# A nanobody against a HicA family toxin

The target is a HicA family addiction module toxin from Candidatus Peregrinibacteria.

Target sequence: MPDFPEVPQERAARAFERLGFTVDRNKGKGGHYKVYGPSGKFTILPSHLRAKGLRCNIAKFIEREDVSLEAFREEL

Starting nanobody, numbered sequentially along the chain: QVQLVESGGGVVQAGGSLRLSCAASGSISEILSSAWYRQAPGNVRRLVAAINFDSGYTNYEDSVRGRFTISRDNAENTVSLQMNSLKPEDTAIYYCNVLFRDSAGEIVLASWGQGTQVTVSS

The predicted pose of the binder on its target:
């Protein structure tokens, strides 16, 4: 069963950067980051990834950017 | 506005090599990342390779890993895709894009031009 793990925000941000995504740490509000995929679409990376719904949305974003969740998990 | 031009495509035999280039026609102040995509007939455009300009980290689709290399030319703000050991399955139109930070500090996409055709004969 694939899911997006509970990890610290900065660890997730670095994993995104290792996969060629761009993380804008200065444009998020409330400590959130703005994460741009290679396509230029973005999502919000919350300061805390406790809610499963938020993790599911981030997982869908990764897959829509043509990156497997396995590849993302390997960079954590 | 910034437009991108892909070049370097052509017809090659299986096992051959090609080098694609992605050049900007306008002024770009800070490139943050870039990617190559490809689209075969009847399919959606899919990611092939991505590079983060700050870190230098790269990512590749599994089917091209070890055969393709995305790289940048720091002096000329260009992105290249070296394609080795080409297979008929690599036949597609190849597109590039660039994410950059404009003079106002906003992240902007300079997205694909008309693409460059790669045809690999068996």
């Amino acid at each position: 069963m694939p899911d997006f793990p509970e990890v610290p925000q900065e660890r997730a941000a670095r994993a995104f950067e290792r996969l060629g995504f761009t993380v804008d740490r200065n444009k998020g509000k409330g400590g959130h980051y703005k994460v741009y995929g290679p396509s230029g679409k973005f999502t919000i990376l919350p300061s805390h990834l406790r809610a499963k719904g938020l993790r599911c949305n981030i997982a869908k974003f990764i897959e829509r950017e043509d990156v497997s969740l396995e590849a993302f998990r390997e960079e954590l | 506005q910034v437009q991108l031009v892909e070049s370097g495509g052509g017809v090659v035999q299986a096992g051959g090599s090609l080098r694609l280039s992605c050049a900007a026609s306008g002024s770009i102040s800070e490139i943050l990342s870039s990617a190559w995509y490809r689209q075969a007939p009847g399919n959606v455009r899919r990611l092939v390779a991505a590079i983060n300009f700050d870190s230098g980290y790269t990512n590749y689709e599994d089917s091209v890993r070890g055969r393709f290399t995305i790289s940048r030319d720091n002096a000329e703000n260009t992105v290249s895709l070296q394609m080795n050991s080409l297979k008929p399955e690599d036949t597609a139109i190849y597109y590039c894009n660039v994410l950059f930070r404009d003079s106002a500090g906003e992240i902007v996409l300079a997205s694909w031009g008309q693409g460059t055709q790669v045809t690999v004969s068996s």

Every structure and every effect on binding described here comes from a computer model's assessment of the interface, not from measurement.

## CDR2 and CDR3

Step 1 made the replacement Tyr57Glu in CDR2, and predicted binding was greatly reduced. The tyrosine had rested against the target's Arg18, whereas the variant could not be placed reliably on the target. Glutamate might seem a natural partner for arginine, but it gave up the aromatic surface and brought a negative charge near the target's Glu17, either of which could have hurt. The starting sequence remained the working design, the best so far and the basis for the next step.

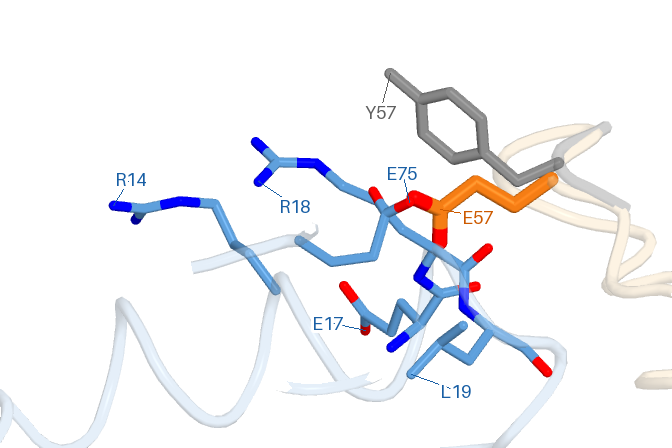
Tyr57Glu laid onto the earlier pose near the target's Glu17, Arg18 and Leu19, with the old side chain gray, the new one orange and target residues blue. Dashes in these pictures mark polar contacts in a single prediction; the text follows the consensus of the predictions, so the two can differ.

Step 2, Leu99Thr in CDR3, was predicted to be strongly deleterious. Leucine had lain against the target's Thr22 and Tyr36, and with threonine no dependable binding arrangement emerged. The shorter, more polar side chain probably could not cover the same strand surface. Leu99 stayed.

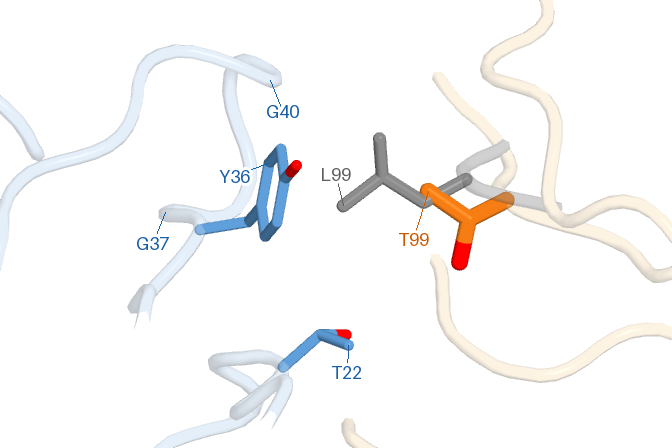
Leu99Thr laid onto the earlier pose, with the target's Thr22, Tyr36, Gly37 and Gly40.

## Around the target's Pro38

Step 3 introduced Asn97Thr in CDR3, and the predicted effect was positive. Both residues formed a hydrogen bond to the backbone of the target's Pro38, so the contacts alone do not explain the gain. Threonine has fewer rotatable bonds and may have presented its donor group more steadily. Thr97 entered the working design.

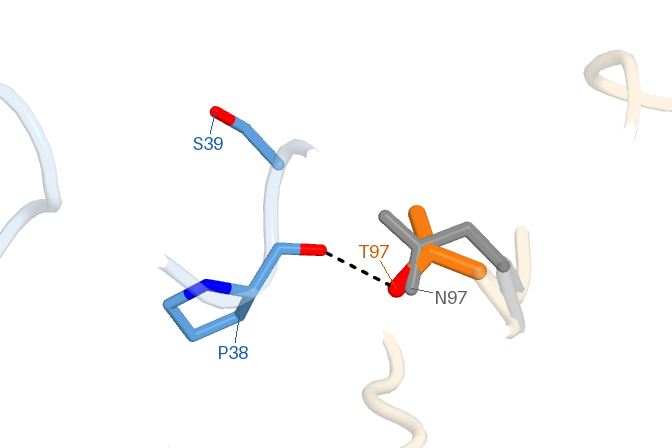
Asn97Thr beside the target's Pro38 and Ser39.

Step 4 combined Ala50Tyr and Asn52Ile in CDR2, and predicted binding was sharply reduced. Ala50 had sat against the target's Pro38, while Asn52 had touched Gly20 and hydrogen-bonded to the backbone of Phe21. The variant's position on the target was uncertain. Tyrosine may have crowded the proline, and an isoleucine side chain cannot make a hydrogen bond, but the two effects could not be separated. Neither replacement was kept.

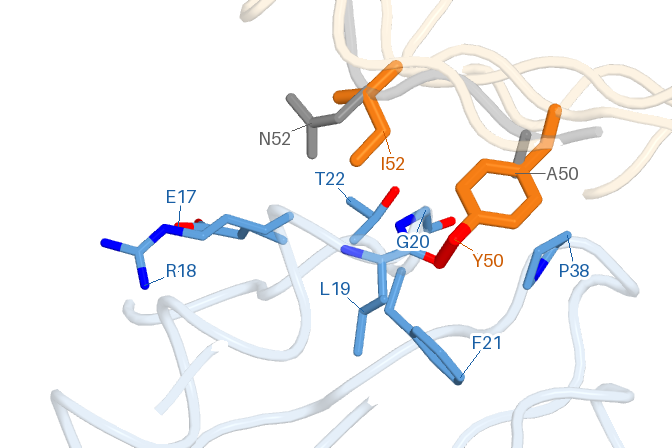
Ala50Tyr and Asn52Ile with the target's Gly20, Phe21 and Pro38.

In step 5, Thr97Asp had a large negative predicted effect. Threonine's hydrogen bond to the target's Pro38 gave way to a complex with no trustworthy geometry. The backbone of a proline within a chain offers only a carbonyl oxygen, which needs a donor. Asparagine and threonine can both donate, but charged aspartate cannot, which plausibly accounts for all three results. Thr97 was retained.

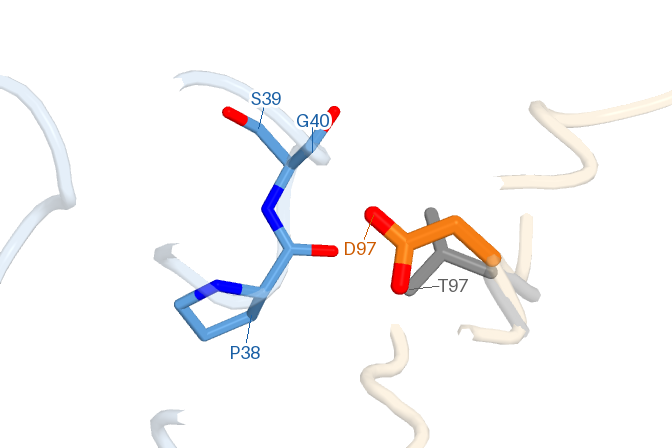
Thr97Asp laid onto the earlier pose, near the target's Pro38, Ser39 and Gly40.

## CDR2 and the helix at Glu17 and Arg18

Step 6 paired Ser55Ile with Tyr57Gly, and predicted binding was greatly improved. Ser55 had only grazed the target's Glu17, whereas isoleucine settled against both Glu17 and Arg18. Charged residues like these have hydrocarbon stems that can support a nonpolar neighbor. At position 57, tyrosine's packing on Arg18 became a light brush of glycine against Glu17, Arg18 and Gly20.

Elsewhere, the binder's Ala35 gained contact with Pro38 and its Asn52 with Glu17, although its Asp54 also came near the similarly charged Glu17. Removing the ring may have let the loop move closer while isoleucine took over the packing. The gain belongs to the pair, and both joined the working design.

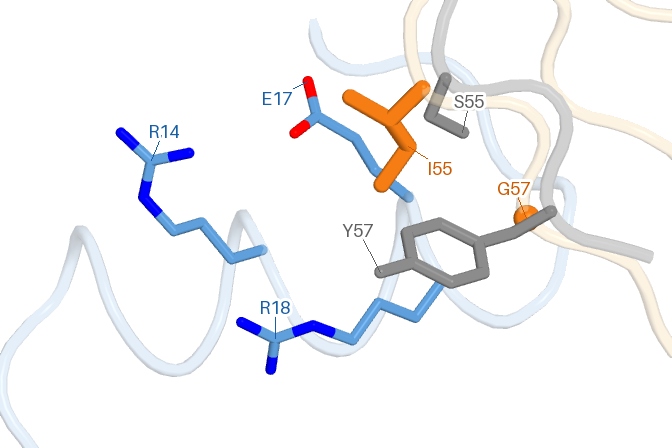
Ser55Ile and Tyr57Gly beside the target's Arg14, Glu17 and Arg18.

## CDR1 and the neighboring loops

Step 7, Ala35Gly in CDR1, was predicted to be highly deleterious. Alanine's methyl group had met the target's Pro38. Glycine made no consistent contact, and the nanobody bound in a different orientation in the model. Losing that small support, or loosening the backbone, may have unsettled the fit. Ala35 stayed.

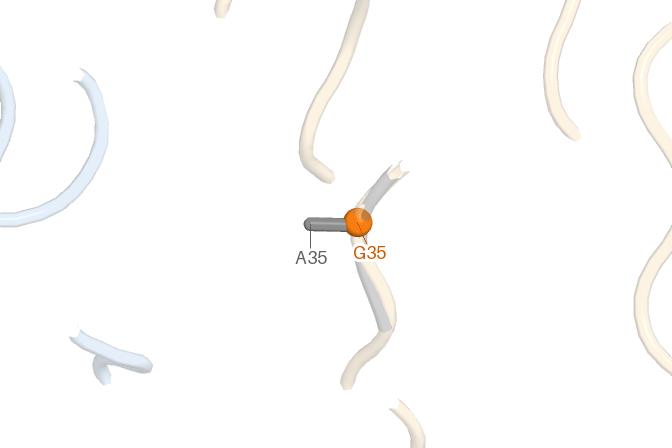
Ala35Gly, with the old binder laid onto the new pose and no target residue close enough to be drawn.

Step 8 made Ser33Thr in CDR1 together with Gly57Leu in CDR2, and the predicted effect was negative. Threonine kept serine's hydrogen bond to the target's Thr22 and added packing on Gly20 and Thr22. Leucine leaned on Arg18 in place of glycine's light contacts, and the binder's Asp54 no longer lay near Glu17.

In the framework, however, Tyr37 lost its packing on the target's Ser39, and Leu47 lost its packing on Pro38. The added bulk may have eased the nanobody off this loop, though neither replacement could be blamed alone. Both were dropped.

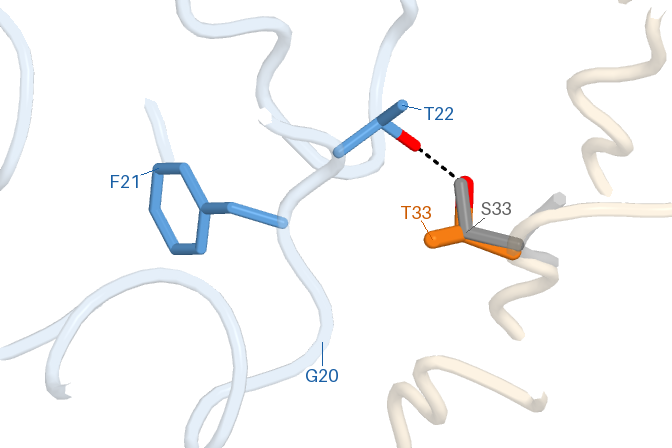
Ser33Thr with the target's Gly20, Phe21 and Thr22.

With Arg101Tyr in CDR3, step 9, predicted binding was reduced. Arginine had only just reached the target's Asp24, and tyrosine made no lasting contact. Even a loosely placed positive charge may have helped near that carboxylate, though so faint a contact is thin evidence. Arg101 remained.

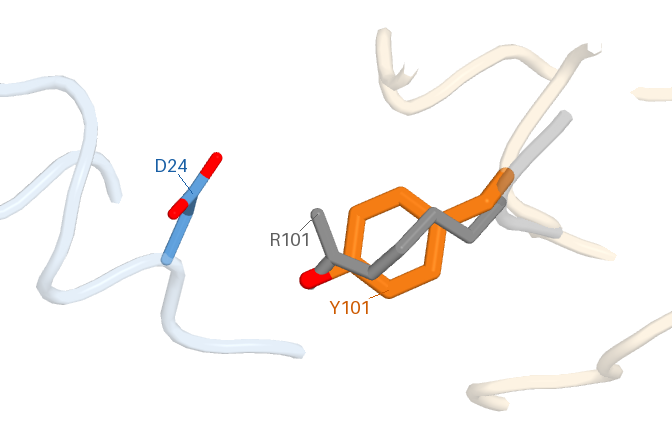
Arg101Tyr near the target's Asp24.

## Positions 59 and 33

Step 10, Asn59Tyr in CDR2, was predicted to be beneficial. Asparagine had touched the target's Leu19 alone. Tyrosine kept that contact, extended across Val67, Ser68 and Ala71, and hydrogen-bonded to the backbone of Ser68. A broad ring with a polar tip appeared well suited to a largely nonpolar patch with an accessible backbone group. Tyr59 was carried into the working design.

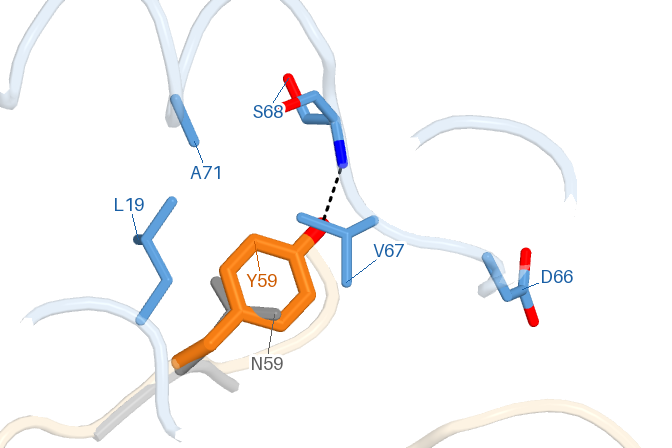
Asn59Tyr among the target's Leu19, Val67, Ser68 and Ala71.

Step 11 made Ser33Tyr in CDR1, with a strongly negative predicted effect. Serine had hydrogen-bonded to the target's Thr22, but the variant found no convincing placement. Threonine had preserved that bond in step 8, so the likely difficulty was size: tyrosine carries its hydroxyl much farther out, on a ring that needs room. Ser33 was kept.

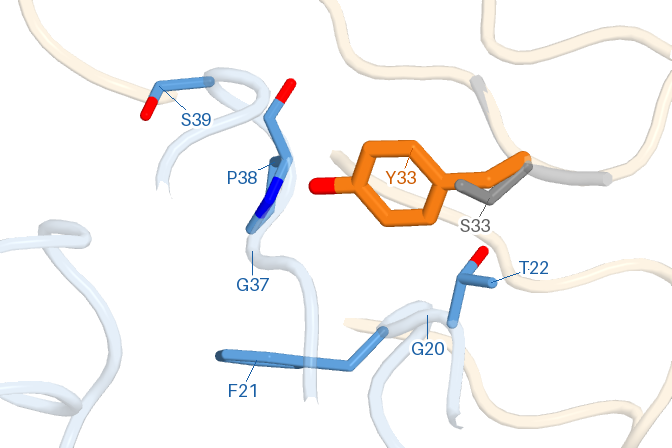
Ser33Tyr laid onto the earlier pose, near the target's Gly20, Phe21, Thr22 and Pro38.

In step 12, Tyr59Leu left predicted binding much reduced. Leucine still touched the target's Leu19 and Val67, but lost Ser68, Ala71 and the backbone hydrogen bond. Nonpolar character alone seemed insufficient here. Like asparagine, leucine probably lacked the reach to span the patch. Tyr59 stayed.

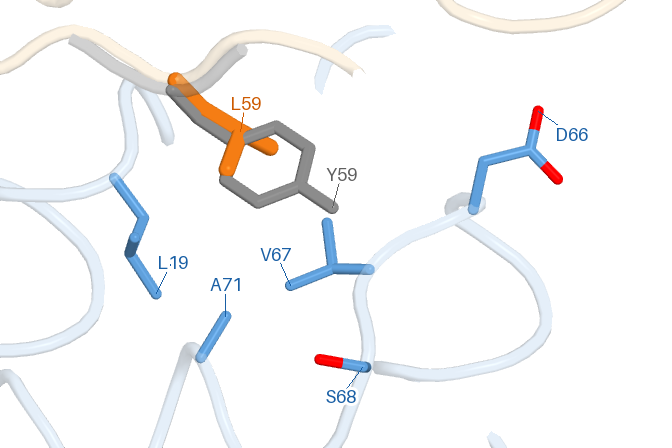
Tyr59Leu with the target's Leu19, Val67, Ser68 and Ala71.

## CDR3 and the target's strands

Step 13 combined Ile55Tyr in CDR2 with Leu99Gln in CDR3, and the pair was predicted to be deleterious. Tyrosine kept isoleucine's contact with the target's Glu17 but not with Arg18. Leu99, which in the working design now rested on Gly40, became a glutamine hydrogen-bonded to the backbone of Gly37.

The binder's Arg101 gained a salt bridge to Asp24 and its Asp54 was no longer close to Glu17, but Tyr59 lost its packing on Ser68. The new polar contacts apparently did not repay the lost packing, and the responsibility could not be divided between the replacements. Neither was adopted.

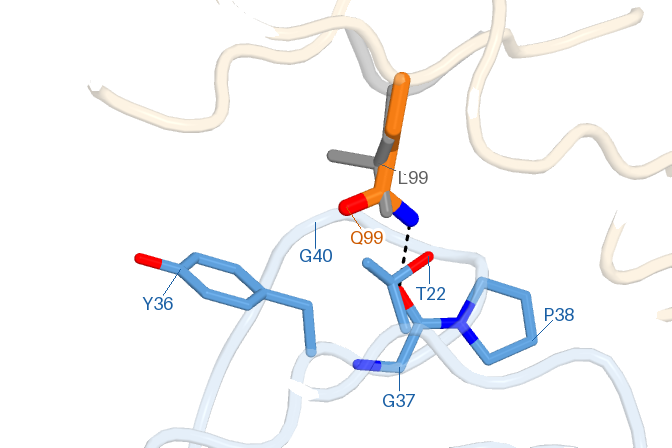
Leu99Gln with the target's Tyr36, Gly37, Pro38 and Gly40.

Step 14 introduced Leu99Phe and Arg101Phe, and predicted binding was heavily reduced. Phe99 lay against the target's Thr22, Tyr36 and Pro38 instead of Gly40, while Phe101 lost arginine's faint contact with Asp24. The binder's Ile107 gained contact with Thr22, but its Glu106 approached the similarly charged Asp24.

Packing was also lost between the binder's Leu32 and the target's Thr22, between Tyr59 and Ser68, and between Leu109 and Ser39. Wider contact at one position thus came with losses across the interface, perhaps because the rings rearranged CDR3. The working design was unchanged.

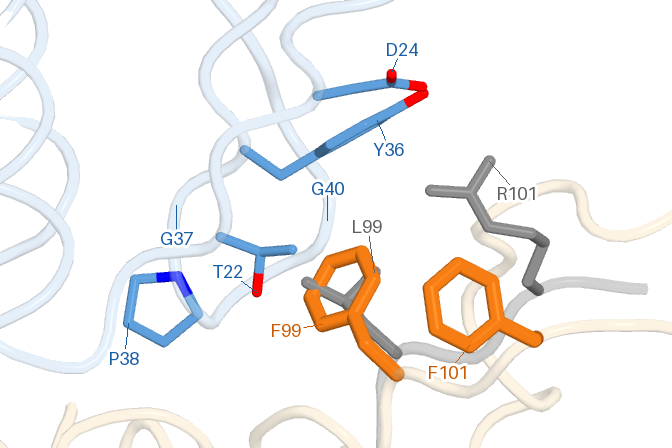
Leu99Phe and Arg101Phe near the target's Thr22, Asp24, Tyr36 and Pro38.

Step 15 returned to Leu99Thr, now in the updated working design, and the predicted effect was again strongly negative. Threonine left the target's Gly40 and only skimmed Gly20 and Thr22 as the nanobody shifted. In the framework, Tyr37 lost its hydrogen bond to the backbone of Ser39, and Leu47 lost its packing on Pro38.

Contacts with the target's Asp66 were reorganized, with new packing from Tyr37, a salt bridge from Arg45 and altered backbone hydrogen bonding from Leu47. These did not compensate, suggesting that leucine helped seat the whole nanobody. Leu99 was retained.

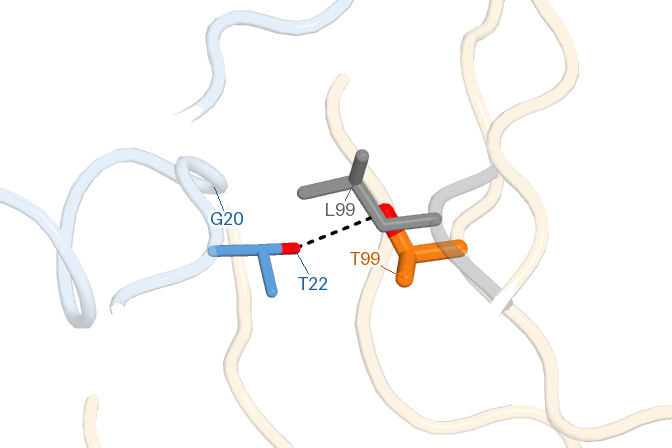
Leu99Thr, with the old binder laid onto the new pose, beside the target's Gly20 and Thr22.

Step 16, Ile107Arg in CDR3, was predicted to be strongly deleterious. Isoleucine had packed against the target's Asp24 and Tyr36. Arginine kept contact with Asp24 and formed a salt bridge to it, but lost Tyr36, and the modelled binding orientation changed. An exposed ion pair competes with water and probably could not replace the nonpolar fit against the ring. Ile107 stayed.

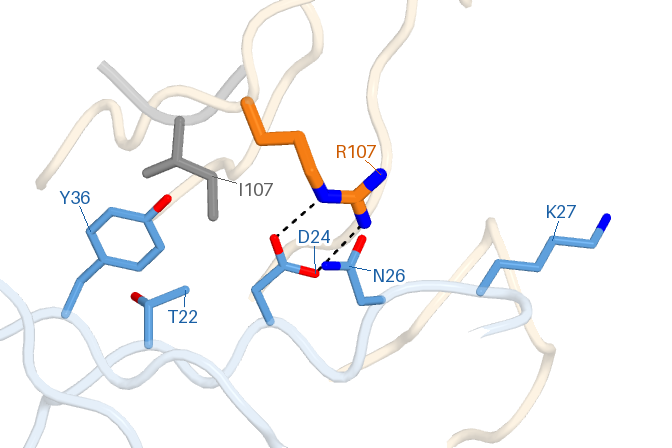
Ile107Arg with the target's Thr22, Asp24, Lys27 and Tyr36.

## The interface as a whole

The best design came from step 10 and carried Ser55Ile, Tyr57Gly, Asn59Tyr and Asn97Thr. Its predicted binding was greatly improved over the start, and its interface was modelled with confidence.

Final sequence: QVQLVESGGGVVQAGGSLRLSCAASGSISEILSSAWYRQAPGNVRRLVAAINFDIGGTYYEDSVRGRFTISRDNAENTVSLQMNSLKPEDTAIYYCTVLFRDSAGEIVLASWGQGTQVTVSS

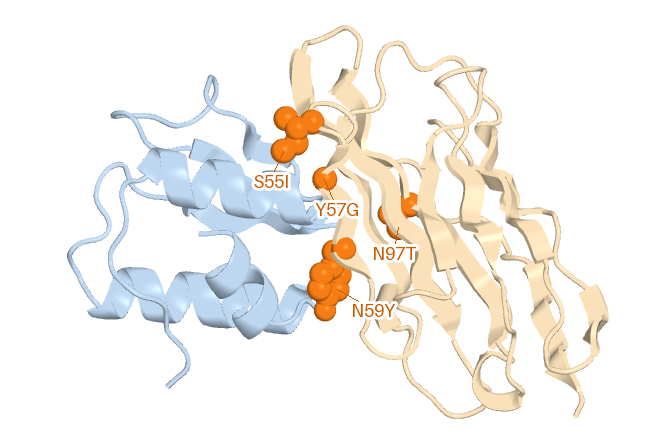
The final complex, with the target pale blue, the binder pale orange and side chains that differ from the start as orange spheres.

The predictions favored a close fit around the target's Pro38 and Ser39. That meant small side chains at binder positions 35 and 50 and a neutral hydrogen bond donor at 97, with threonine the best of those tried. The framework's Tyr37 and Leu47 and CDR3's Leu109 also held this loop, although they were never varied. Nearby, Ser33 bonded to the target's Thr22 and Asn52 to the backbone of Phe21. The evidence for positions 50 and 52 came only from a paired replacement.

Along the target's helices, the predictions favored Ile55 together with Gly57 at Glu17 and Arg18, and a tyrosine at 59 to stretch from Leu19 to Ser68 and Ala71. In CDR3 they favored medium-sized aliphatic residues, Leu99 by Gly40 and Ile107 on Tyr36, with Arg101 left near Asp24.

They argued against acidic residues at 57 or 97, a large ring at 33, glycine at 35, and shorter side chains at 59 or 99. New salt bridges or hydrogen bonds did not improve predicted binding when established packing was lost along with them.